# Antibody variants against a Paracoccaceae host-attachment protein

The target is the protein required for attachment to host cells from Paracoccaceae, possibly a single domain of it.

Target sequence: MLLSKGMRVLVADETRAFLLETEGTADAPMLRVLGECRAAPEVEFSDKPGREGDRATGHGTAFEQGDPERVGQERFARDLVAFLGTHAGEARLVLVAPPRMLAALRAVLPEALCDRIVAQLDKTLTGHPLPEVAQVLAAALDPV

Starting antibody Fv, numbered sequentially along each chain: VH: EVQLVQSGAEVKKPGESLKISCKGSGYDSTLPYIHWVRQAPGQRLEWMGSININTGKPAYNQKFKDRFVFSLDTSVSTAYLQISSLKAEDTAVYYCARGAETRPKYWGQGTTVTVSS VL: DIQMTQSPSSVSASVGDRVTITCSASQGISLFLNWYQQKPGKAPKLLIYHADKLRSGVPSRFSGSGSGTDFTLTISSLQPEDFATYYCQYSSNGLLTFGGGTKLEIK

Structure prediction before any mutation:
């Protein structure tokens, strides 16, 4: 599949995500940022500010006594699905994230969004300049 | 709910042409593709290609880029598969299916085509 | 090009059995693998999409798993209405490929 104009690309890791739009041509692919989503911090109040007080953060309790990192990734995945529902329009969608984040997203994606996904890459590209991201996408979506 | 109704069975001779219709009802804007899938007697399902109902742009499996033409008539919500210069090996059931780019989801009932002398 | 090999080509099983059908790719693929059920004389019906997501209205005894090159469809407790041929289907670069099918017979 050739990298085509007007595709939407979600580039995420466990803490943040960027929604990108493809522009230009397959020979000169370009990306622009449409939006960003960040995971909510999970902070214990055992330190600051108070000794016995709670933070006025309004956070609830965890659902399970299991892995807090997994619980946070599941919450972030739901936030990303809502973000996509609001910002991705009806464009063809590409997902780019590390394997654990892809698994978390896939667990909560509704069928209507899944219908629009045409590719996924298990890569962490959130720390890369857009030209490098475009290069990786072009190579992966237009293999020899 | 999306529904697809295909034209009836065809019995043809080699060298003739035919045109299978696939009339759709119901709408889902997230499913803009009509896929064509062939199944010869006792054989596997075989993807022939698809057409985007919004753009009219077809995509063909390279095996089927000769003699097989996909088209649309949006005024009657109908997709067509045209087969020219029929051969005995074209004997099969032909399905249309509406779906996403990556998968058929709603299938027509199939059209049986028999090509024999 | 990626080839899809589906096995077994046929299987006989009894009501209540657990049945596993596999689909293997000649090289690694993403999770765009789907499973269909086809009963004799009928059009195929989508059961599972994206390797492991169960389509609404499909009985929970059906499940899918796998990644990379190897994917499975599992029926946890076979019912008489599950007599059918099962196909995997892969999509890449706008092209779709079906596996060879597995005919499930109730003995």
């Amino acid at each position: 599949m050739l990298l085509s104009k007007g595709m939407r690309v979600l580039v995420a890791d466990e803490t943040r995500a960027f929604l990108l739009e493809t522009e230009g041509t397959a020979d000169a692919p370009m990306l622009r940022v449409l939006g960003e989503c960040r995971a909510a911090p999970e902070v214990e109040f055992s330190d600051k500010p108070g000794r016995e007080g709670d933070r006025a953060t309004g956070h609830g309790t965890a659902f399970e006594q299991g892995d807090p990192e997994r619980v946070g990734q599941e919450r972030f995945a739901r936030d990303l699905v809502a973000f996509l529902g609001t910002h991705a329009g009806e464009a063809r969608l590409v997902l780019v994230a590390p394997p654990r984040m892809l698994a978390a997203l896939r667990a909560v994606l509704p069928e209507a969004l899944c219908d629009r996904i045409v590719a996924q890459l298990d890569k962490t590209l959130t720390g890369h300049p857009l030209p490098e991201v475009a290069q990786v996408l072009a190579a992966a979506l237009d293999p020899v | 709910e999306v529904q697809l109704v295909q034209s009836g069975a065809e019995v043809k001779k080699p060298g003739e042409s035919l045109k299978i219709s696939c009339k759709g009802s119901g709408y889902d804007s997230t499913l803009p593709y009509i896929h064509w899938v062939r199944q010869a007697p006792g054989q596997r399902l075989e993807w022939m290609g698809s057409i985007n109902i919004n753009t009219g742009k077809p995509a063909y499996n390279q095996k089927f880029k000769d003699r097989f033409v996909f088209s649309l008539d949006t005024s009657v919500s109908t997709a067509y598969l045209q087969i020219s210069s029929l051969k005995a090996e074209d004997t099969a059931v032909y399905y249309c299916a509406r779906g996403a780019e990556t998968r058929p989801k709603y299938w027509g009932q199939g059209t049986t085509v028999t090509v024999s002398s | 090009d990626i080839q899809m090999t589906q096995s077994p080509s046929s299987v006989s099983a009894s009501v209540g059995d657990r049945v596993t059908i596999t689909c293997s790719a000649s090289q690694g693929i993403s999770l765009f693998l789907n499973w269909y059920q086809q009963k004799p004389g009928k059009a195929p019906k989508l059961l599972i999409y994206h390797a492991d997501k169960l389509r609404s209205g499909v009985p929970s005894r059906f499940s899918g798993s796998g990644s990379g090159t190897d994917f499975t469809l599992t029926i946890s407790s076979l019912q008489p209405e599950d007599f059918a041929t099962y196909y995997c289907q892969y999509s890449s670069n706008g092209l779709l490929t079906f596996g060879g099918g597995t005919k499930l017979e109730i003995k």

All structures and binding effects here are computed rather than measured, and reflect how a structure prediction model judges the interface.

## 1. Heavy Leu31→Tyr and light Arg55→Gln

In the variant with heavy Leu31→Tyr and light Arg55→Gln, recognition of the target is predicted to be poorer than in the starting design, the first running best.

Heavy Leu31, in CDR-H1, rests against Asp115 on a target helix. Tyrosine keeps that contact and adds a hydrogen bond, but heavy Lys105 loses its salt bridge to the aspartate, and heavy Arg103 stops packing there while gaining a bridge to target Glu111. Light position 55, in CDR-L2, only grazes Glu111 with either side chain. Neither replacement can be blamed alone, and both are dropped.

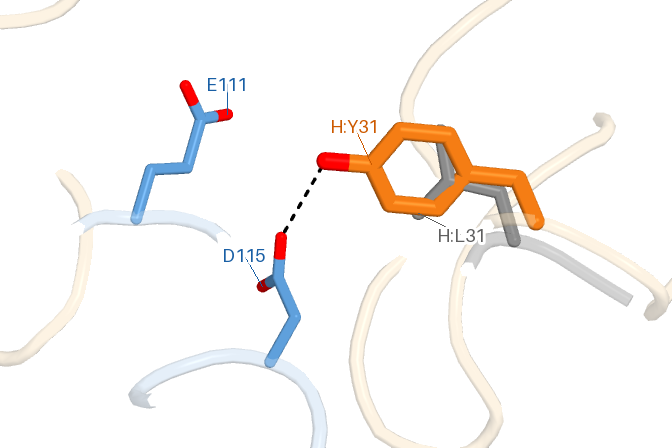
Heavy Leu31→Tyr near target Glu111 and Asp115, with the old side chain in gray, the new one in orange and target residues in blue. The close-ups each come from a single predicted structure, whose polar contacts are dashed; a bond that most other predictions lack is treated as absent in the text.

## 2. Light Tyr49→His

After light Tyr49→His, binding to the target is tentatively predicted to fall.

This framework tyrosine lies against target Glu111 and Cys114. The smaller histidine keeps only the Glu111 contact, and heavy Leu31, Arg103 and Lys105 each give up an interaction with target Asp115. Gains elsewhere, including a bridge from heavy Arg103 to Glu111, apparently do not compensate. Tyrosine stays.

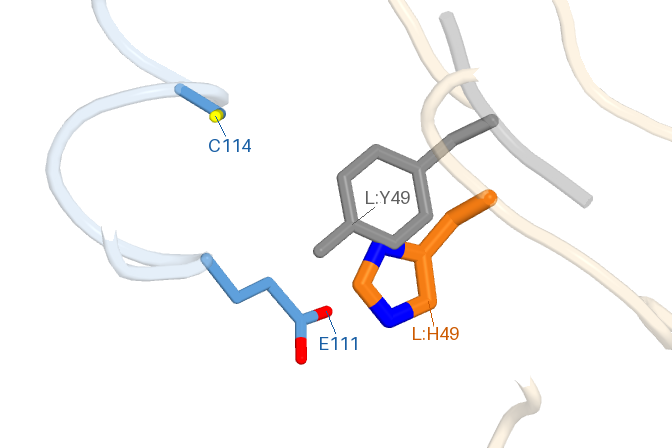
Light Tyr49→His beside target Glu111 and Cys114.

## 3. Light Phe32→Ser

The binder bearing light Phe32→Ser is expected to stick to the target less well than the running best.

Light Phe32, in CDR-L1, covers target Ile117, Val118 and Ala119, a nonpolar stretch where a loop runs into a strand. Serine trades that coverage for a hydrogen bond to the Ile117 backbone. Burying nonpolar surface is probably worth more here than the polar bond, and the replacement is discarded.

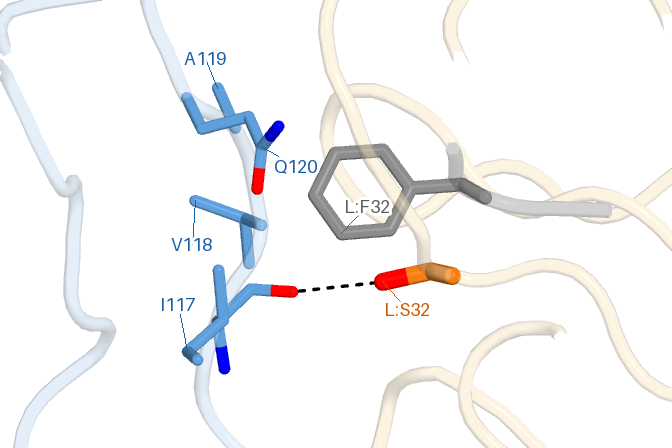
Light Phe32→Ser with target Ile117, Val118, Ala119 and Gln120.

## 4. Light Asn93→Phe

In the light Asn93→Phe variant, predicted recognition of the target is poorer.

The CDR-L3 asparagine touches target Met1 and hydrogen-bonds to its backbone. Phenylalanine cannot form that bond and settles instead against target Leu2, Val118, Ala119 and Leu141. This looks like a good home for a ring, but heavy Leu31 and Arg103 stop packing against target Asp115, so the local gain may come at a cost elsewhere. Asparagine remains.

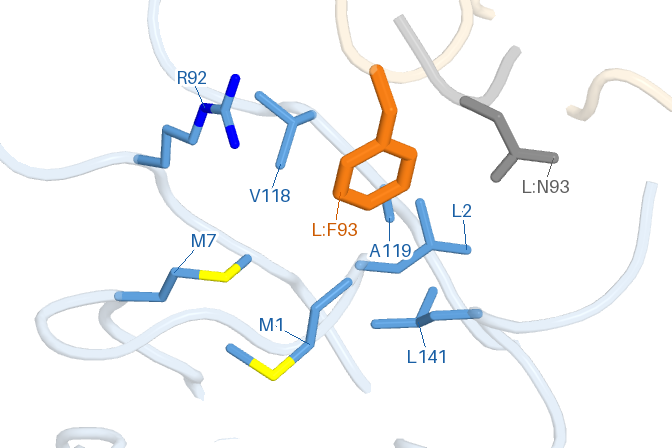
Light Asn93→Phe among target residues including Met1, Leu2, Val118, Ala119 and Leu141.

## 5. Heavy Leu31→Lys

After heavy Leu31→Lys, binding to the target is tentatively predicted to improve.

Leucine offers only hydrocarbon to an acidic patch. Lysine still lies against target Asp115, and its charged tip forms salt bridges with both Asp115 and Glu111. Neighboring heavy Thr30 also gains a hydrogen bond to Asp115. The better polar match seems to outweigh the loss of heavy Arg103's packing and heavy Lys105's bridge at that aspartate. This variant becomes the running best.

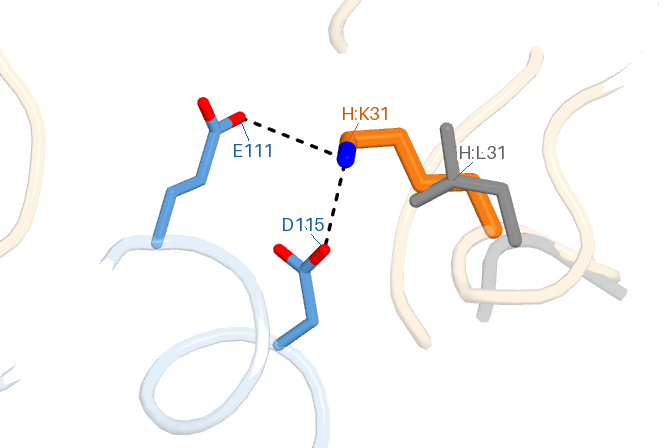
Heavy Leu31→Lys facing target Glu111 and Asp115.

## 6. Heavy Lys31→Leu and light Tyr49→Trp

The binder bearing heavy Lys31→Leu and light Tyr49→Trp is predicted to hold the target less well than the running best.

The restored leucine hardly reaches target Asp115, and the lysine's salt bridges disappear along with heavy Thr30's hydrogen bond. Tryptophan preserves the tyrosine's contacts with target Glu111 and Cys114, though light Lys53 no longer packs against Cys114. Undoing the lysine could explain the decline by itself, so little is learned about tryptophan. Neither replacement is kept.

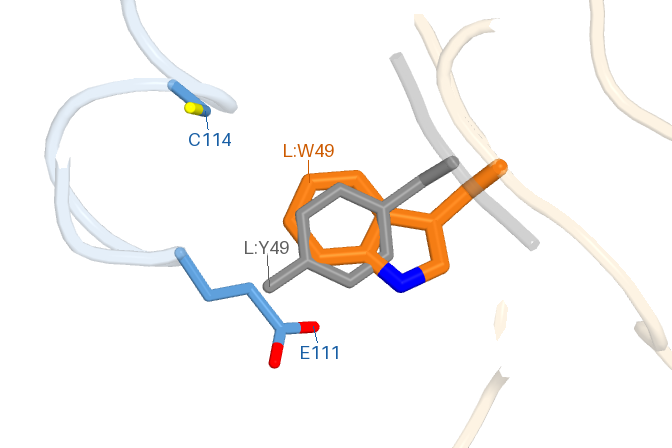
Light Tyr49→Trp alongside target Glu111 and Cys114.

## 7. Light Tyr49→Leu

In the light Tyr49→Leu variant, recognition of the target is computed to be poorer.

Leucine keeps the contact with target Cys114 and loses the one with Glu111, the reverse of histidine. Both smaller side chains fare worse, which suggests that the length and broad face of tyrosine suit this helix. The running best is unchanged.

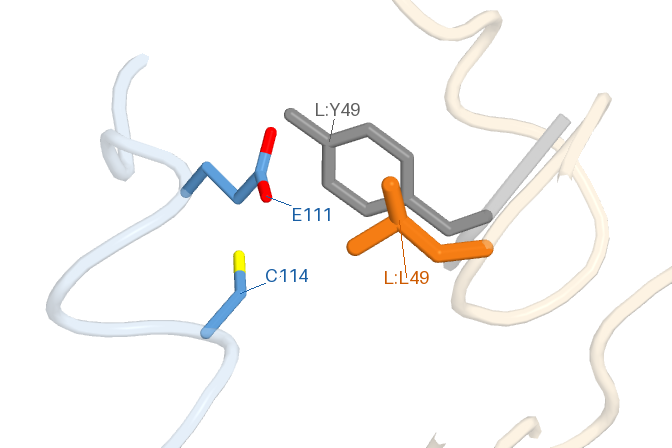
Light Tyr49→Leu with target Glu111 and Cys114.

## 8. Heavy Glu101→Gln and Arg103→His

After heavy Glu101→Gln and Arg103→His, predicted binding to the target falls sharply.

In the running best, these CDR-H3 residues form salt bridges: Glu101 with target Arg92, and Arg103 with target Asp115. Glutamine is neutral and histidine mostly so. The model cannot place this variant reliably, so its contacts are unknown. The charges may help position the loop, but their separate importance is unresolved. Both original residues stay.

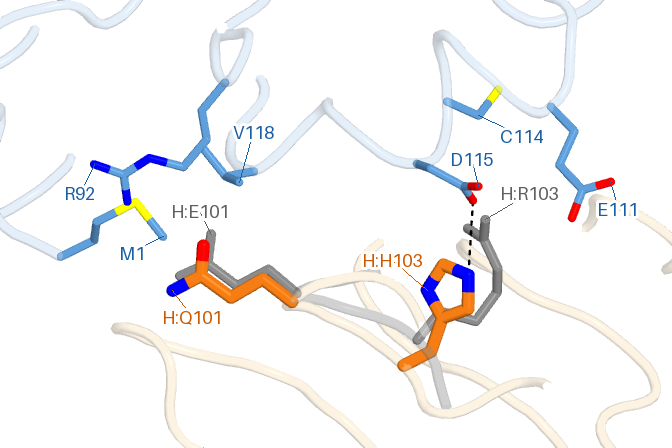
Heavy Glu101→Gln and Arg103→His, with target residues including Arg92, Glu111, Asp115 and Val118.

## 9. Light Phe32→Arg

The binder bearing light Phe32→Arg is expected to stick to the target far less well than the running best.

Arginine touches target Val118 but gives up Ile117 and Ala119, and it brings a charge to a nonpolar patch without forming a salt bridge. Heavy Thr30 also loses its hydrogen bond to target Asp115, and heavy Lys31 its packing there, while light Ser30 gains a bond to the target Gln120 backbone. Together with serine, this suggests that the position needs hydrophobic character as well as size. Arginine is not adopted.

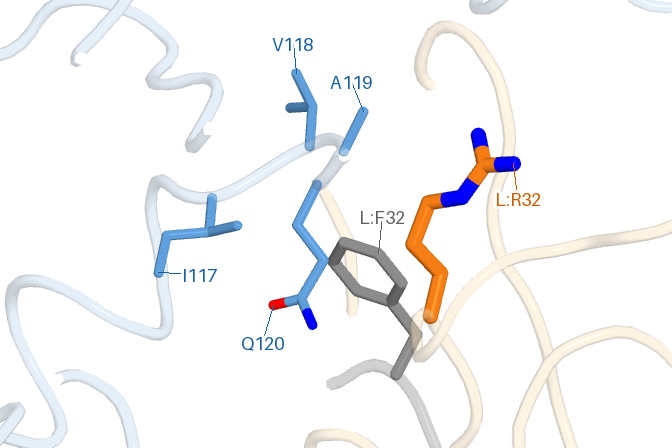
Light Phe32→Arg beside target Ile117, Val118, Ala119 and Gln120.

## 10. Heavy Lys31→Asn

In the heavy Lys31→Asn variant, recognition of the target is predicted to remain about intact.

Asparagine exchanges the salt bridges for a hydrogen bond to target Asp115. Heavy Lys105 regains its bridge to that aspartate, heavy Arg103 packs against it again, and heavy Glu101 meets target Val118. A positive charge at heavy position 31 therefore seems optional if a suitable polar group is present and the neighbors can compensate. With no clear gain, lysine stays.

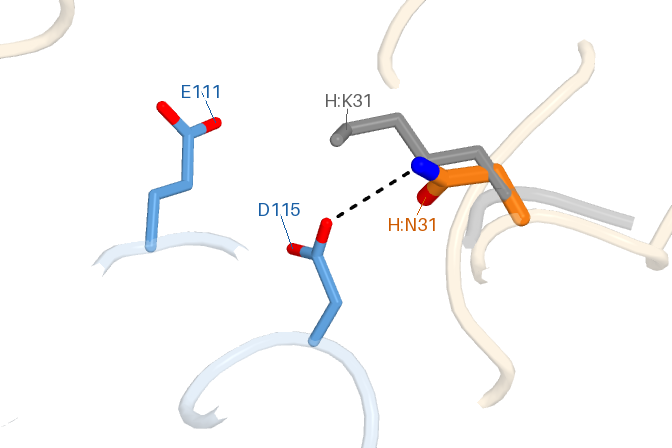
Heavy Lys31→Asn near target Glu111 and Asp115.

## 11. Light Leu31→Arg and Tyr49→Trp

After light Leu31→Arg and Tyr49→Trp, binding to the target is tentatively predicted to weaken.

Light Leu31, in CDR-L1, rests against target Arg106. Arginine leaves that partner, perhaps because like charges repel, and only brushes target Gln120. Tryptophan again keeps its contacts with target Glu111 and Cys114, and light Lys53 again loses its packing against Cys114, hinting at crowding by the larger ring. Either replacement could be responsible, and both are dropped.

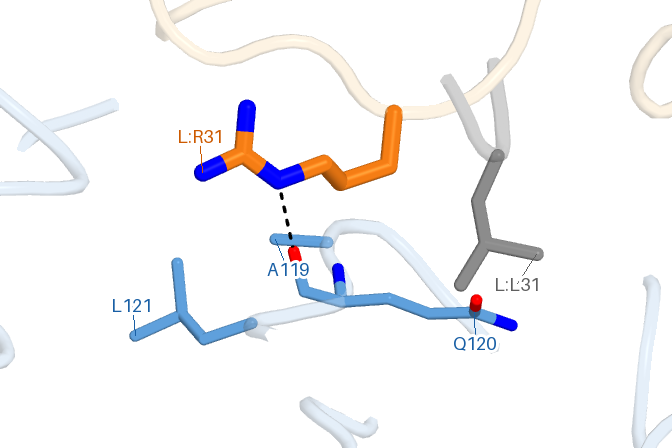
Light Leu31→Arg near target Ala119, Gln120 and Leu121, with the old binder superimposed on the new pose.

## 12. Heavy Lys31→Leu and light Ile29→Ser

The binder bearing heavy Lys31→Leu and light Ile29→Ser is predicted to hold the target less well than the running best.

Light Ile29, in CDR-L1, has no consistent target contact, whereas serine hydrogen-bonds to target Gln120. The heavy-chain leucine still touches target Asp115 but forfeits the lysine's salt bridges. Since leucine has already fared worse than lysine, it could be masking a harmless or useful serine. The pair is set aside.

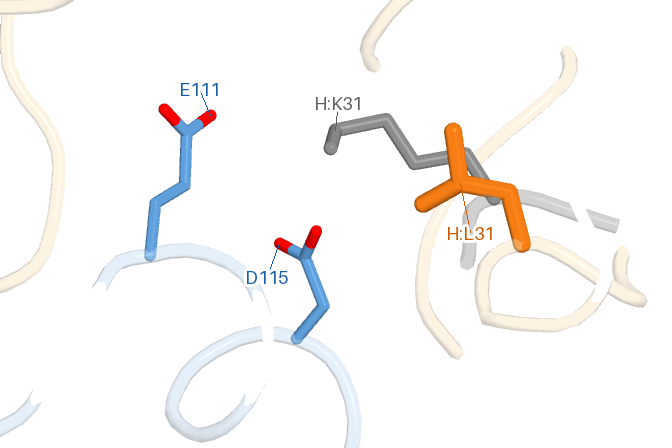
Heavy Lys31→Leu with target Glu111 and Asp115.

## 13. Light Ile29→Gly and Phe32→Leu

In the variant with light Ile29→Gly and Phe32→Leu, predicted recognition of the target is better.

Leucine preserves the packing on target Ile117, Val118 and Ala119 and extends it to Gln120, so an aromatic ring appears unnecessary. Glycine only skims Gln120, but removing a branched side chain may let CDR-L1 settle differently. The gain comes even though light Leu31 leaves target Arg106 and heavy Asp28 approaches the like-charged target Asp115. Credit cannot be divided between the replacements, and both enter the running best.

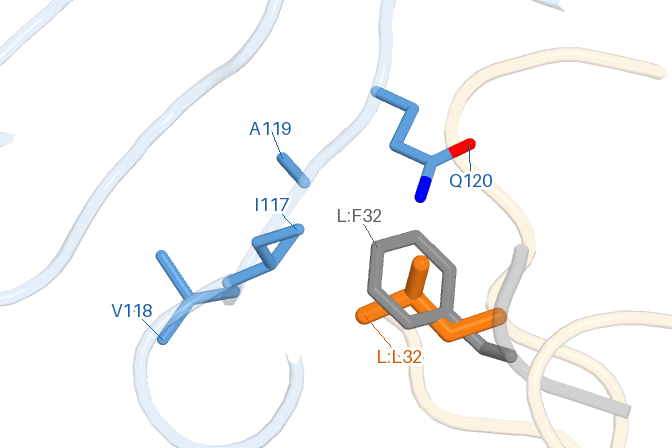
Light Phe32→Leu beside target Ile117, Val118, Ala119 and Gln120.

## 14. Heavy Ala100→Val and light Leu32→Asn

After heavy Ala100→Val and light Leu32→Asn, predicted binding to the target falls sharply.

Valine, in CDR-H3, touches target Asp115 as alanine does, though heavy Thr30 loses its hold on that residue. Asparagine is close to leucine in size but polar, and it trades the packing from target Ile117 to Gln120 for a hydrogen bond to the Val118 backbone. This echoes serine at the same position, although valine may share the blame. Neither is carried forward.

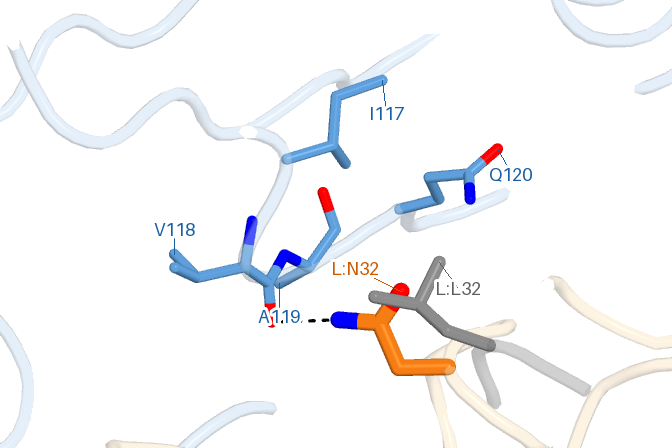
Light Leu32→Asn with target Ile117, Val118, Ala119 and Gln120.

## 15. Heavy Lys31→Ala

The binder bearing heavy Lys31→Ala is expected to stick to the target far less well than the running best.

Alanine loses the salt bridges to target Glu111 and Asp115 and keeps no steady contact. Heavy Asp28 moves away from Asp115 and light Leu31 returns to target Arg106, apparently to little benefit. Unlike asparagine, a methyl group offers the acidic patch no polar partner, which probably explains the difference. Lysine is retained.

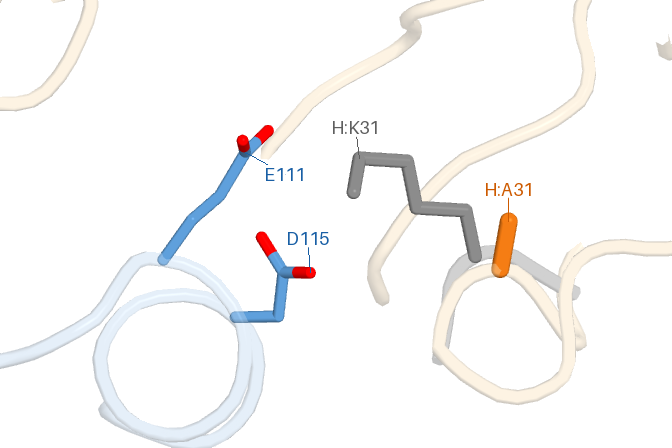
Heavy Lys31→Ala near target Glu111 and Asp115.

## 16. Light Ala51→Gln

In the light Ala51→Gln variant, recognition of the target is predicted to be better.

This CDR-L2 alanine scarcely reaches target Arg106. The longer glutamine lies against it, and light Asp52 adds packing to its salt bridge with the same arginine. Light Leu31 now rests on target Gln120 and forms a backbone-to-backbone hydrogen bond with it. The closer fit seems to outweigh light Tyr49's lost contact with target Glu111. This variant becomes the running best.

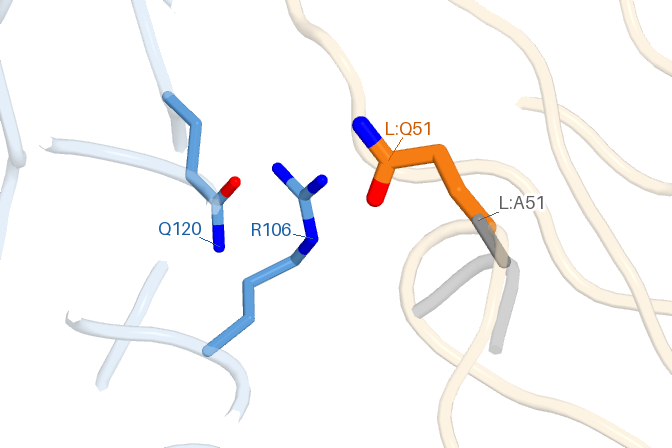
Light Ala51→Gln with target Arg106 and Gln120.

## 17. Light Gly29→Ser

After light Gly29→Ser, binding to the target is tentatively predicted to stay about the same.

Glycine skims target Gln120 and Leu121. Serine does likewise and also brushes target Ala140, without making a firm contact. This peripheral position seems to accept either small residue, and glycine stays.

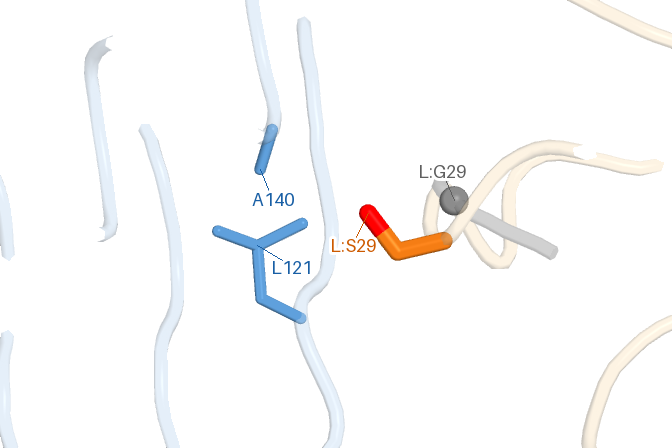
Light Gly29→Ser near target Leu121 and Ala140.

## The best design and what the predictions favor

The overall best is variant 16, which carries heavy Leu31→Lys and light Ile29→Gly, Phe32→Leu and Ala51→Gln. It is predicted to bind far better than the starting design, and its interface is modelled with confidence.

Final sequence: VH: EVQLVQSGAEVKKPGESLKISCKGSGYDSTKPYIHWVRQAPGQRLEWMGSININTGKPAYNQKFKDRFVFSLDTSVSTAYLQISSLKAEDTAVYYCARGAETRPKYWGQGTTVTVSS VL: DIQMTQSPSSVSASVGDRVTITCSASQGGSLLLNWYQQKPGKAPKLLIYHQDKLRSGVPSRFSGSGSGTDFTLTISSLQPEDFATYYCQYSSNGLLTFGGGTKLEIK

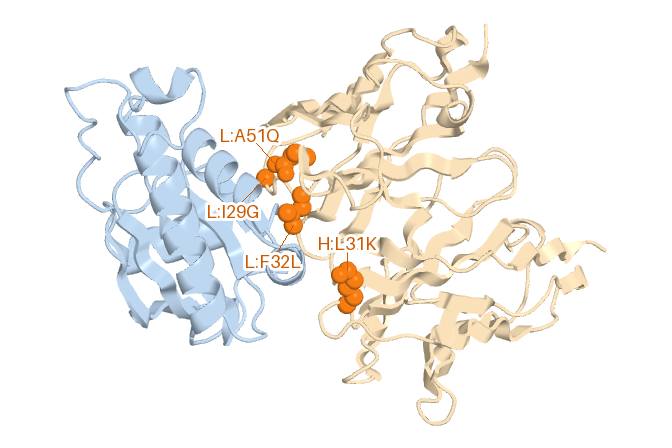
The whole final complex, with the target in pale blue, the binder in pale orange and side chains that differ from the start as orange spheres.

At the target's acidic Glu111 and Asp115, the predictions favor lysine at heavy position 31, with asparagine about as good and leucine or alanine poorer. Heavy Thr30, Arg103 and Lys105 also engage this patch, while heavy Glu101 pairs with target Arg92. Neutralizing heavy Glu101 and Arg103 together is strongly disfavored.

Over target Ile117 to Gln120, they favor a sizable hydrophobic side chain at light position 32, either leucine or phenylalanine. Polar or charged residues there are best avoided, even when they offer a backbone hydrogen bond. Nearby, light position 29 accepts glycine or serine.

Along target Arg106 to Cys114, they favor glutamine at light position 51 to reach the arginine, next to the salt bridge from light Asp52. Against Cys114, tyrosine at light position 49 is preferred to histidine or leucine. At light position 93, asparagine is preferred to phenylalanine, a reminder that added nonpolar contact need not improve predicted binding.